Biochemist: What stands out about this site on GreA, the transcription elongation factor from Candidatus Dojkabacteria?

Structural biologist: A leucine on one of its loops, in a surface otherwise rich in prolines and greasy side chains. Every structure and outcome here comes from computation, and none is measured in an assay.

Biochemist: The target sequence is: MSDNNEYLTTKEGLEKLKEELKERETVTREKIANVLNEMRSQGDLSENDGYSMAVEEQNINEAKIVELKEKIKNAKVVVSTKKNVVHIGDTVLLKGKKELKYQIVGEDQANPLEGKISHLSPVGESLIGKKIGDKIELPSLGGKEKYVLSEIL

The starting design, an 88-residue minibinder, is: EDEAVQELVELVKTMKDEDKEIVLLLLFSMFPDEEDADELYDLLFNNDDDDEDPEEYRRRLRRFERRNRRYLRRYLRDVRRFLRRRRR

Here is the predicted structure of the unmutated complex.
């Protein structure tokens, strides 16, 4: 198995990928097929913008299905049981001028407004491998702002 | 074609500095390529350089959006959500 094909994620991230795949293979695929069948029964399709949009939606959905299958096939769930070095799945508390709380997650789980940041993002990459007490510089309007990694949860 | 980046430019122009700090940190938490994150930072937050030709700036905006459309639309969505939560 090639390490280049690994898709790192959490257990929750993998389950969400599987749920999306199931929805796209069943509900979404059928919905688009029904729209296409209805449009075909209306006659002249050569000038039908709705038909063209539905065909594009179908192509997008089928491409996403292929992508999801590949991600799931190559998924590697990372679980950290040691809290002395930051790994994907961990939550960190950063203290500086303000307190920041981030959970490091896979790219499909990223929701930075809720504190879930991708391990591939610049902020996420700067946190992976850090230890409690380490200093971290984060972007700010006036340059870089310093934080201390205070907890790994 | 360039509607997401143009809207972001307008939104950032009217933000308070404390909101800009949050939106800037959000930017570096979302984009996976640091070079792309730095470019967007420059385009949105460091764009009052009086030496830059307006047409060159506009070309940089269009080029950035073409390369980063998916992440840019996610970012705009999150910025809009953040601004709505601030309540007027």
């Amino acid at each position: 198995m090639s390490d280049n094909n690994e898709y790192l994620t959490t257990k929750e991230g993998l389950e969400k990928l599987k749920e999306e795949l199931k929805e796209r293979e069943t509900v979404t695929r059928e919905k688009i097929a029904n729209v296409l069948n209805e449009m075909r029964s209306q006659g002249d399709l050569s000038e039908n913008d709705g038909y063209s949009m539905a065909v594009e939606e179908q192509n997008i959905n089928e491409a996403k299905i292929v992508e999801l299958k590949e991600k799931i096939k190559n998924a590697k769930v990372v679980v950290s049981t040691k809290k002395n070095v930051v790994h994907i799945g961990d939550t960190v508390l950063l203290k500086g001028k303000k307190e920041l709380k981030y959970q490091i997650v896979g790219e499909d789980q990223a929701n930075p407004l809720e504190g879930k940041i991708s391990h591939l993002s610049p902020v996420g990459e700067s946190l992976i491998g850090k230890k409690i007490g380490d200093k971290i510089e984060l972007p700010s309007l006036g340059g870089k702002e310093k934080y201390v990694l205070s907890e790994i949860l | 074609e360039d509607e997401a980046v143009q809207e972001l430019v307008e939104l950032v122009k009217t933000m308070k500095d404390e909101d800009k700090e949050i939106v800037l940190l959000l930017l570096f938490s979302m984009f996976p390529d640091e070079e792309d994150a730095d470019e967007l930072y420059d385009l949105l937050f460091n764009n009052d350089d009086d030496d830059e030709d307006p047409e060159e700036y506009r070309r940089r905006l269009r080029r950035f959006e073409r390369r980063n459309r998916r992440y840019l639309r996610r970012y705009l969505r999150d910025v809009r959500r953040f601004l709505r939560r601030r309540r007027r």

How do they meet?

Structural biologist: The binder's second helix lies across the target's Pro122, Pro139 and that leucine, Leu141. Its third helix flanks the site, and its fourth reaches the target's Glu107, Leu113 and Glu114.

Biochemist: What does Lys20 to Met, in the binder's second helix, do?

Structural biologist: It is predicted to weaken binding. Methionine rests against the target's Leu141 just as lysine does, but the binder's Leu24 loses the target's Pro139, and its Leu25 loses Leu138. Removing the charge may shift how the helix sits. Lys20 stays.

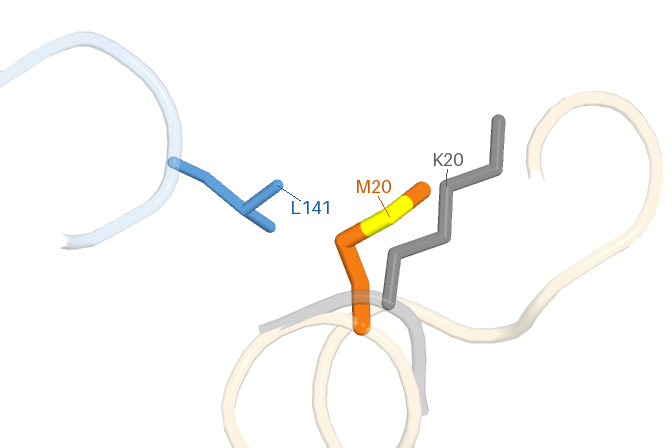
Lys20 to Met beside the target's Leu141, with the old side chain gray, the new one orange and target residues blue. Only one of the repeated predictions is pictured each time, with dashes for its possible hydrogen bonds; only those that persist from model to model count as bonds in the text.

Biochemist: How about Glu21 to Thr in the same helix, with Tyr71 to His in the fourth?

Structural biologist: Predicted affinity is far lower, and the binder has no reliable placement. Glu21 normally hydrogen-bonds to the target's Ser140 and Leu141 backbone, and Tyr71 to the target's Glu107. The shorter replacements may not reach, though their effects can't be separated. Neither is kept.

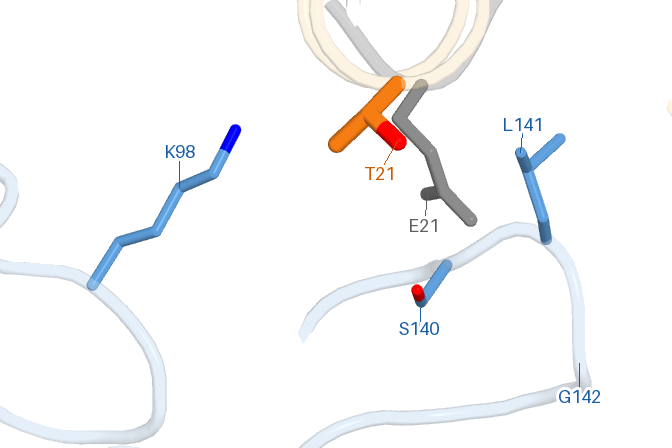
Glu21 to Thr near the target's Lys98, Ser140, Leu141 and Gly142.

Biochemist: And Leu24 to Phe in the second helix, with Phe45 to Tyr in the third?

Structural biologist: That variant ranks far lower, with no dependable model of the complex. Leu24 lies against the target's Pro139, Ser140 and Leu141, and Phe45 also meets Leu141. Both mutations add bulk around one loop, so crowding is plausible, and both are dropped.

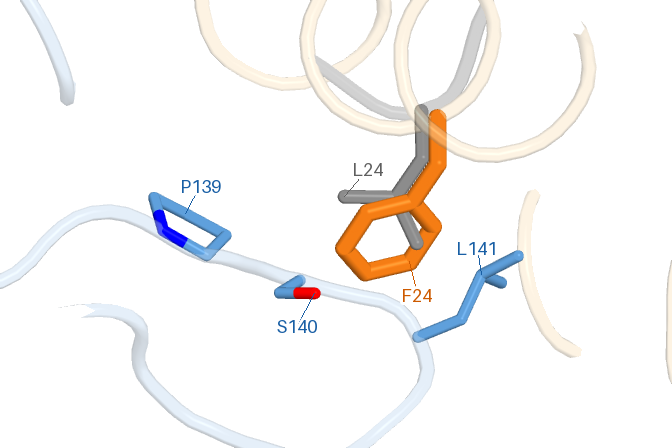
Leu24 to Phe beside the target's Pro139, Ser140 and Leu141.

Biochemist: What happens with Phe82 to Tyr, in the fourth helix?

Structural biologist: Predicted binding is essentially unchanged. Phenylalanine leans on the target's Leu113, while tyrosine only grazes it, so close contact here seems dispensable. The design keeps Phe82.

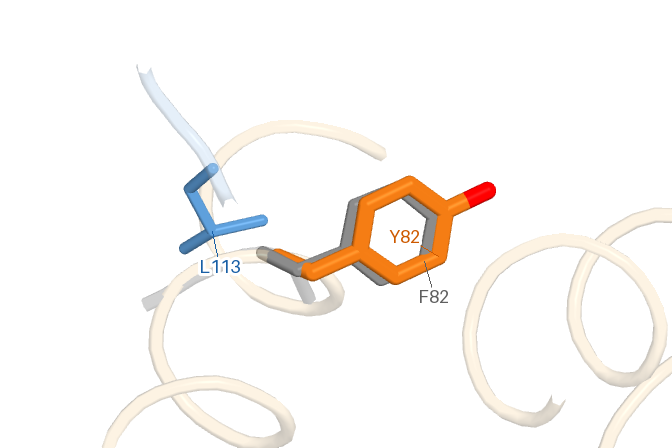
Phe82 to Tyr next to the target's Leu113.

Biochemist: And Glu34 to Ser, in the third helix?

Structural biologist: It ranks about the same. Glutamate lies against the target's Pro122 and the shorter serine hardly reaches it, which suggests that this contact contributes little. Glu34 remains.

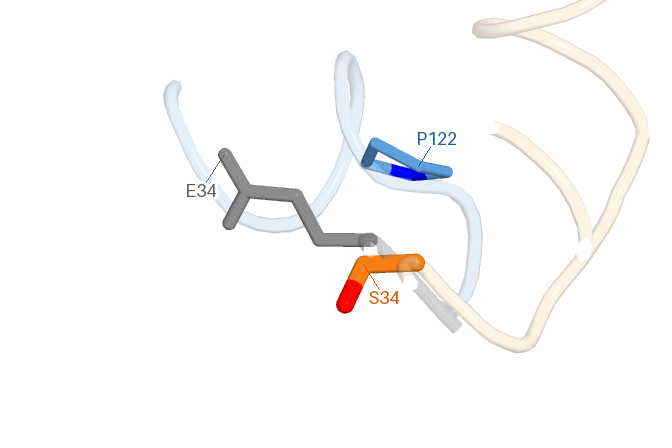
Glu34 to Ser next to the target's Pro122.

Biochemist: What about Phe45 to Met?

Structural biologist: This is expected to be a weaker binder. The phenyl ring sits against the target's Leu141, whereas methionine only brushes it. Both are hydrophobic, so the ring's broad, rigid shape probably matters. Phe45 stays.

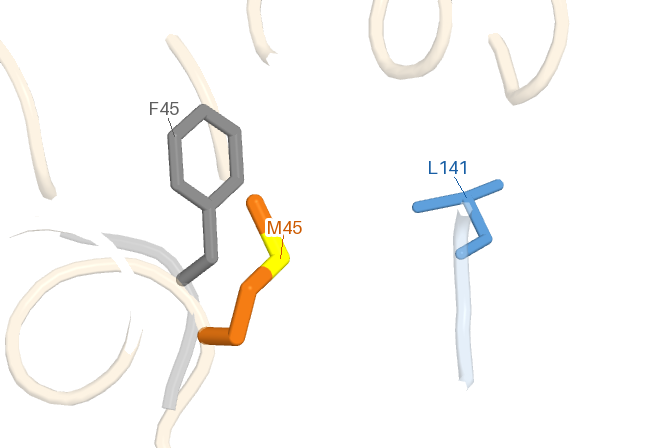
Phe45 to Met beside the target's Leu141.

Biochemist: How does Glu21 to Ala fare alongside Asp78 to Thr, in the fourth helix?

Structural biologist: Predicted binding is reduced. Alanine cannot make glutamate's hydrogen bonds and scarcely meets the target's Leu141. Threonine keeps aspartate's contact with the target's Leu113, while the binder's Ser29 loses the target's Ile117. The missing polar contacts are a likely cause, but neither mutation is isolated, and neither is kept.

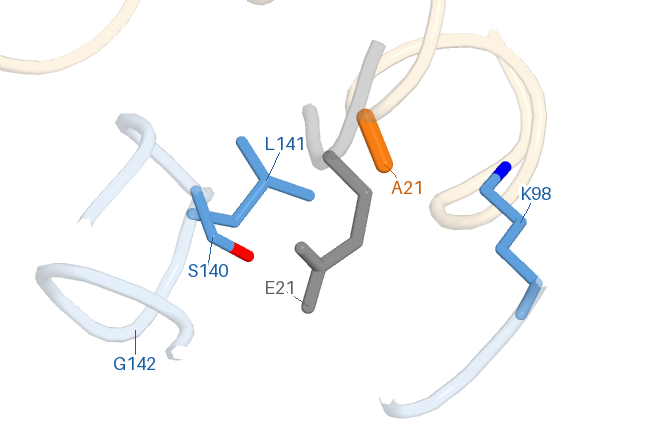
Glu21 to Ala near the target's Lys98, Ser140, Leu141 and Gly142.

Biochemist: What does Phe28 to Gly do, in the second helix?

Structural biologist: It is predicted to weaken binding greatly, leaving the binder's position uncertain. Phe28 touches the target's Pro122 and Pro139, and its backbone hydrogen-bonds to that of the target's Val123. Aromatic rings stack well against prolines. Glycine removes the ring and may also loosen the helix, so Phe28 looks like an anchor, and it stays.

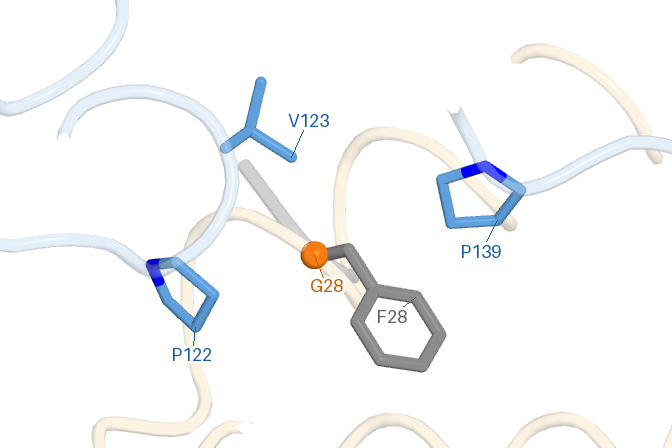
Phe28 to Gly among the target's Pro122, Val123 and Pro139.

Biochemist: And Leu25 to Met with Ser29 to Gln, both in that helix?

Structural biologist: The pair ranks lower. Methionine keeps leucine's contact with the target's Leu138 but trades Leu100 for Pro139. Glutamine keeps serine's contacts with the target's Pro112 and Ile117, reaches Val123 and hydrogen-bonds to Tyr102, but the backbone hydrogen bond to Ser121 goes. New contacts need not make up for old ones, and the pair is set aside.

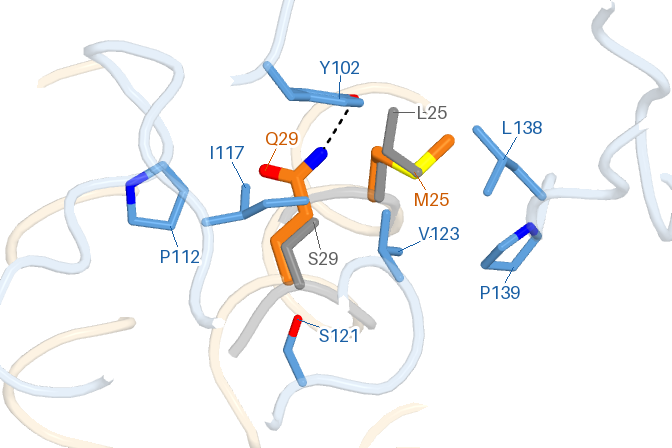
Ser29 to Gln and Leu25 to Met with the target's Tyr102, Pro112, Ile117, Ser121, Val123, Leu138 and Pro139.

Biochemist: What about Ala37 to Phe, in the third helix?

Structural biologist: Predicted affinity is about the same. Alanine just skims the target's Pro122, while the ring reaches Pro139. The binder's Glu21 gains a salt bridge to the target's Lys97, and its Phe28 gains packing with Val123 and Leu138. However, Phe28 loses its backbone hydrogen bond, and the binder's Ser29 leaves the target's Pro112 and Ile117. Gains and losses seem to cancel, so Ala37 remains.

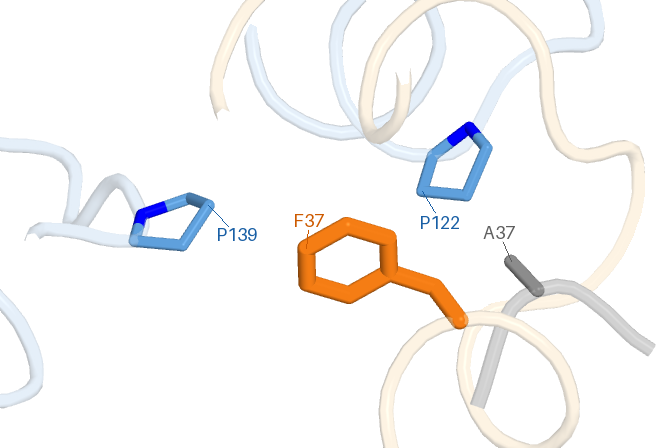
Ala37 to Phe near the target's Pro122 and Pro139.

Biochemist: And Arg70 to Met with Phe82 to Ser, both in the fourth helix?

Structural biologist: Predicted binding is sharply reduced, and no trustworthy complex emerges. Arg70 sits near the target's Lys64, so methionine should relieve a repulsion, while serine removes the ring beside the target's Leu113. Since tyrosine at 82 is tolerated with little contact, the contacts don't readily explain this. Both mutations are dropped.

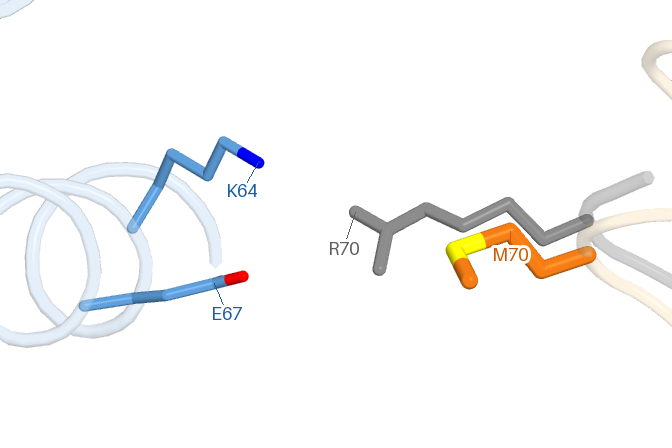
Arg70 to Met near the target's Lys64 and Glu67.

Biochemist: How about Phe28 to Asp with Pro32 to Met, in the loop after the second helix?

Structural biologist: That is expected to be a far weaker binder, with no settled placement. Aspartate puts a charge where the ring meets the target's prolines, and methionine replaces a rigid residue that touches the target's Leu120. Losing the ring could be enough, as with glycine, but the loop may contribute. Neither is kept.

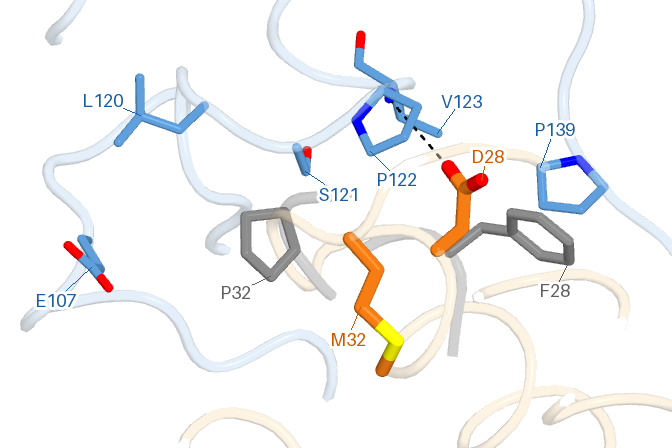
Phe28 to Asp and Pro32 to Met with the target's Glu107, Leu120, Ser121, Pro122, Val123 and Pro139.

Biochemist: What about Phe28 to Tyr with Arg81 to Glu, in the fourth helix?

Structural biologist: Together they are predicted to strengthen binding. Tyrosine preserves the ring's contacts with the target's Pro122 and Pro139, and the backbone hydrogen bond to Val123. Glutamate still touches the target's Leu113 but gives up arginine's salt bridge with Glu114. Those contacts don't explain the gain, and neither mutation can take the credit alone. Both carry forward in the best design so far.

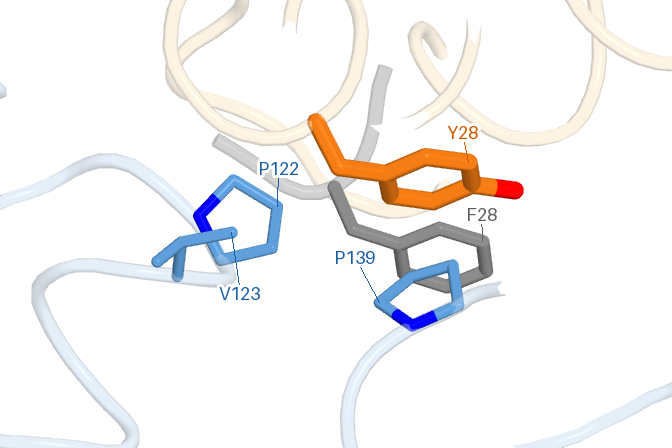
Phe28 to Tyr among the target's Pro122, Val123 and Pro139.

Biochemist: From there, what do Tyr28 to Trp and Asp78 to Gln do?

Structural biologist: The variant ranks far below the best design so far. Tryptophan keeps tyrosine's contacts, glutamine still meets the target's Leu113, and the binder's Phe82 gains contact there too. But the binder's Glu34 leaves the target's Pro122, and its Tyr71 loses the hydrogen bond to Glu107. The larger ring may displace the binder, though glutamine could be responsible. Tyr28 and Asp78 stay.

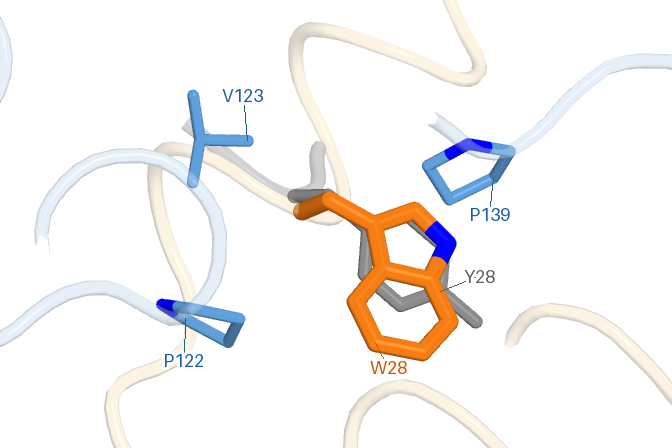
Tyr28 to Trp among the target's Pro122, Val123 and Pro139.

Biochemist: And Leu24 to Val?

Structural biologist: Predicted affinity is higher. Valine keeps the target's Pro139 and Ser140 but releases Leu141. The binder's Glu21 swaps its contacts with the target's Ser140 and Leu141 backbone for a salt bridge with Lys98, and the binder's Tyr41 gains a hydrogen bond to the backbone of the target's Gly142. A smaller side chain may let that target loop settle differently. Val24 joins the best design so far.

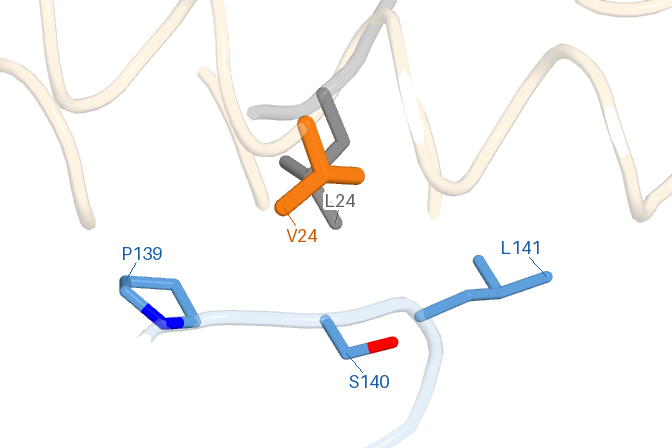
Leu24 to Val beside the target's Pro139, Ser140 and Leu141.

Biochemist: What about Asp33 to Gly, in the loop before the third helix, with Asp78 to Phe?

Structural biologist: Predicted binding is reduced, so neither is kept. Asp33 has no lasting contact, and glycine only grazes the target's Pro122. Phenylalanine extends from the target's Leu113 to Asn111 and Pro112, while the binder's Glu34 loses Pro122. A floppier loop or the added bulk might outweigh the wider contact.

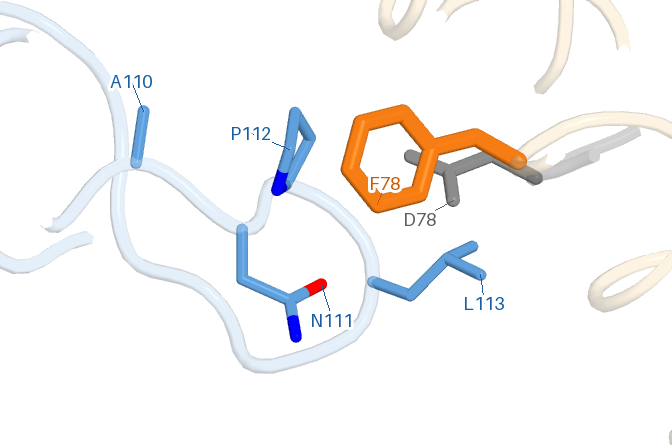
Asp78 to Phe near the target's Ala110, Asn111, Pro112 and Leu113.

Biochemist: Which design comes out best overall?

Structural biologist: The one combining Leu24 to Val, Phe28 to Tyr and Arg81 to Glu. It ranks far higher than the start, and its interface is predicted with confidence.

Its sequence is: EDEAVQELVELVKTMKDEDKEIVVLLLYSMFPDEEDADELYDLLFNNDDDDEDPEEYRRRLRRFERRNRRYLRRYLRDVREFLRRRRR

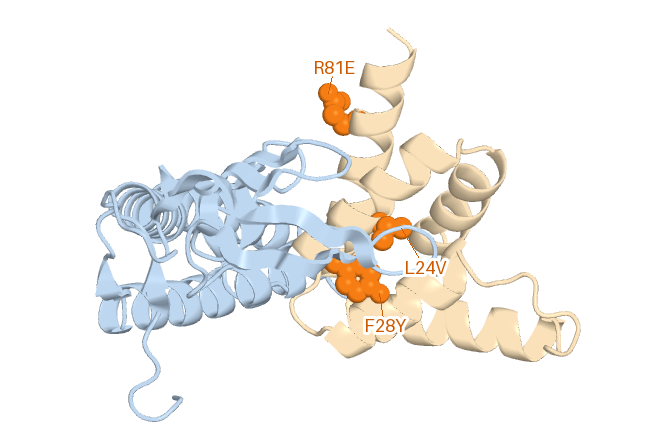
The final complex, with the target pale blue, the binder pale orange and side chains that differ from the start as orange spheres.

Biochemist: So what does this target want from a binder?

Structural biologist: The predictions favor a tyrosine or phenylalanine ring at binder position 28, against the target's Pro122 and Pro139, with a backbone hydrogen bond to Val123. Along the target's Leu141 loop, they favor a compact valine at binder position 24, phenylalanine at 45 and lysine at 20. The binder's Glu21 pairs with the target's Lys97 and Lys98, and its Tyr41 and Tyr71 hydrogen-bond to the target's Gly142 backbone and Glu107.

In the final model, the binder's Leu25 covers the target's Leu100 and Leu138, and its Leu26, Ser29 and Met30 gather around the target's Pro112. Its fourth helix rests on the target's Leu113, with the binder's Arg85 supplying a salt bridge to Glu114.

The predictions argue against glycine at binder position 28 and methionine at 20 or 45. Less certainly, since these come in pairs, they disfavor aspartate or tryptophan at 28, more bulk at 24, a shorter side chain at 21 and replacing Asp78. Extra contacts alone don't raise predicted affinity here, so check what each mutation costs elsewhere in the interface.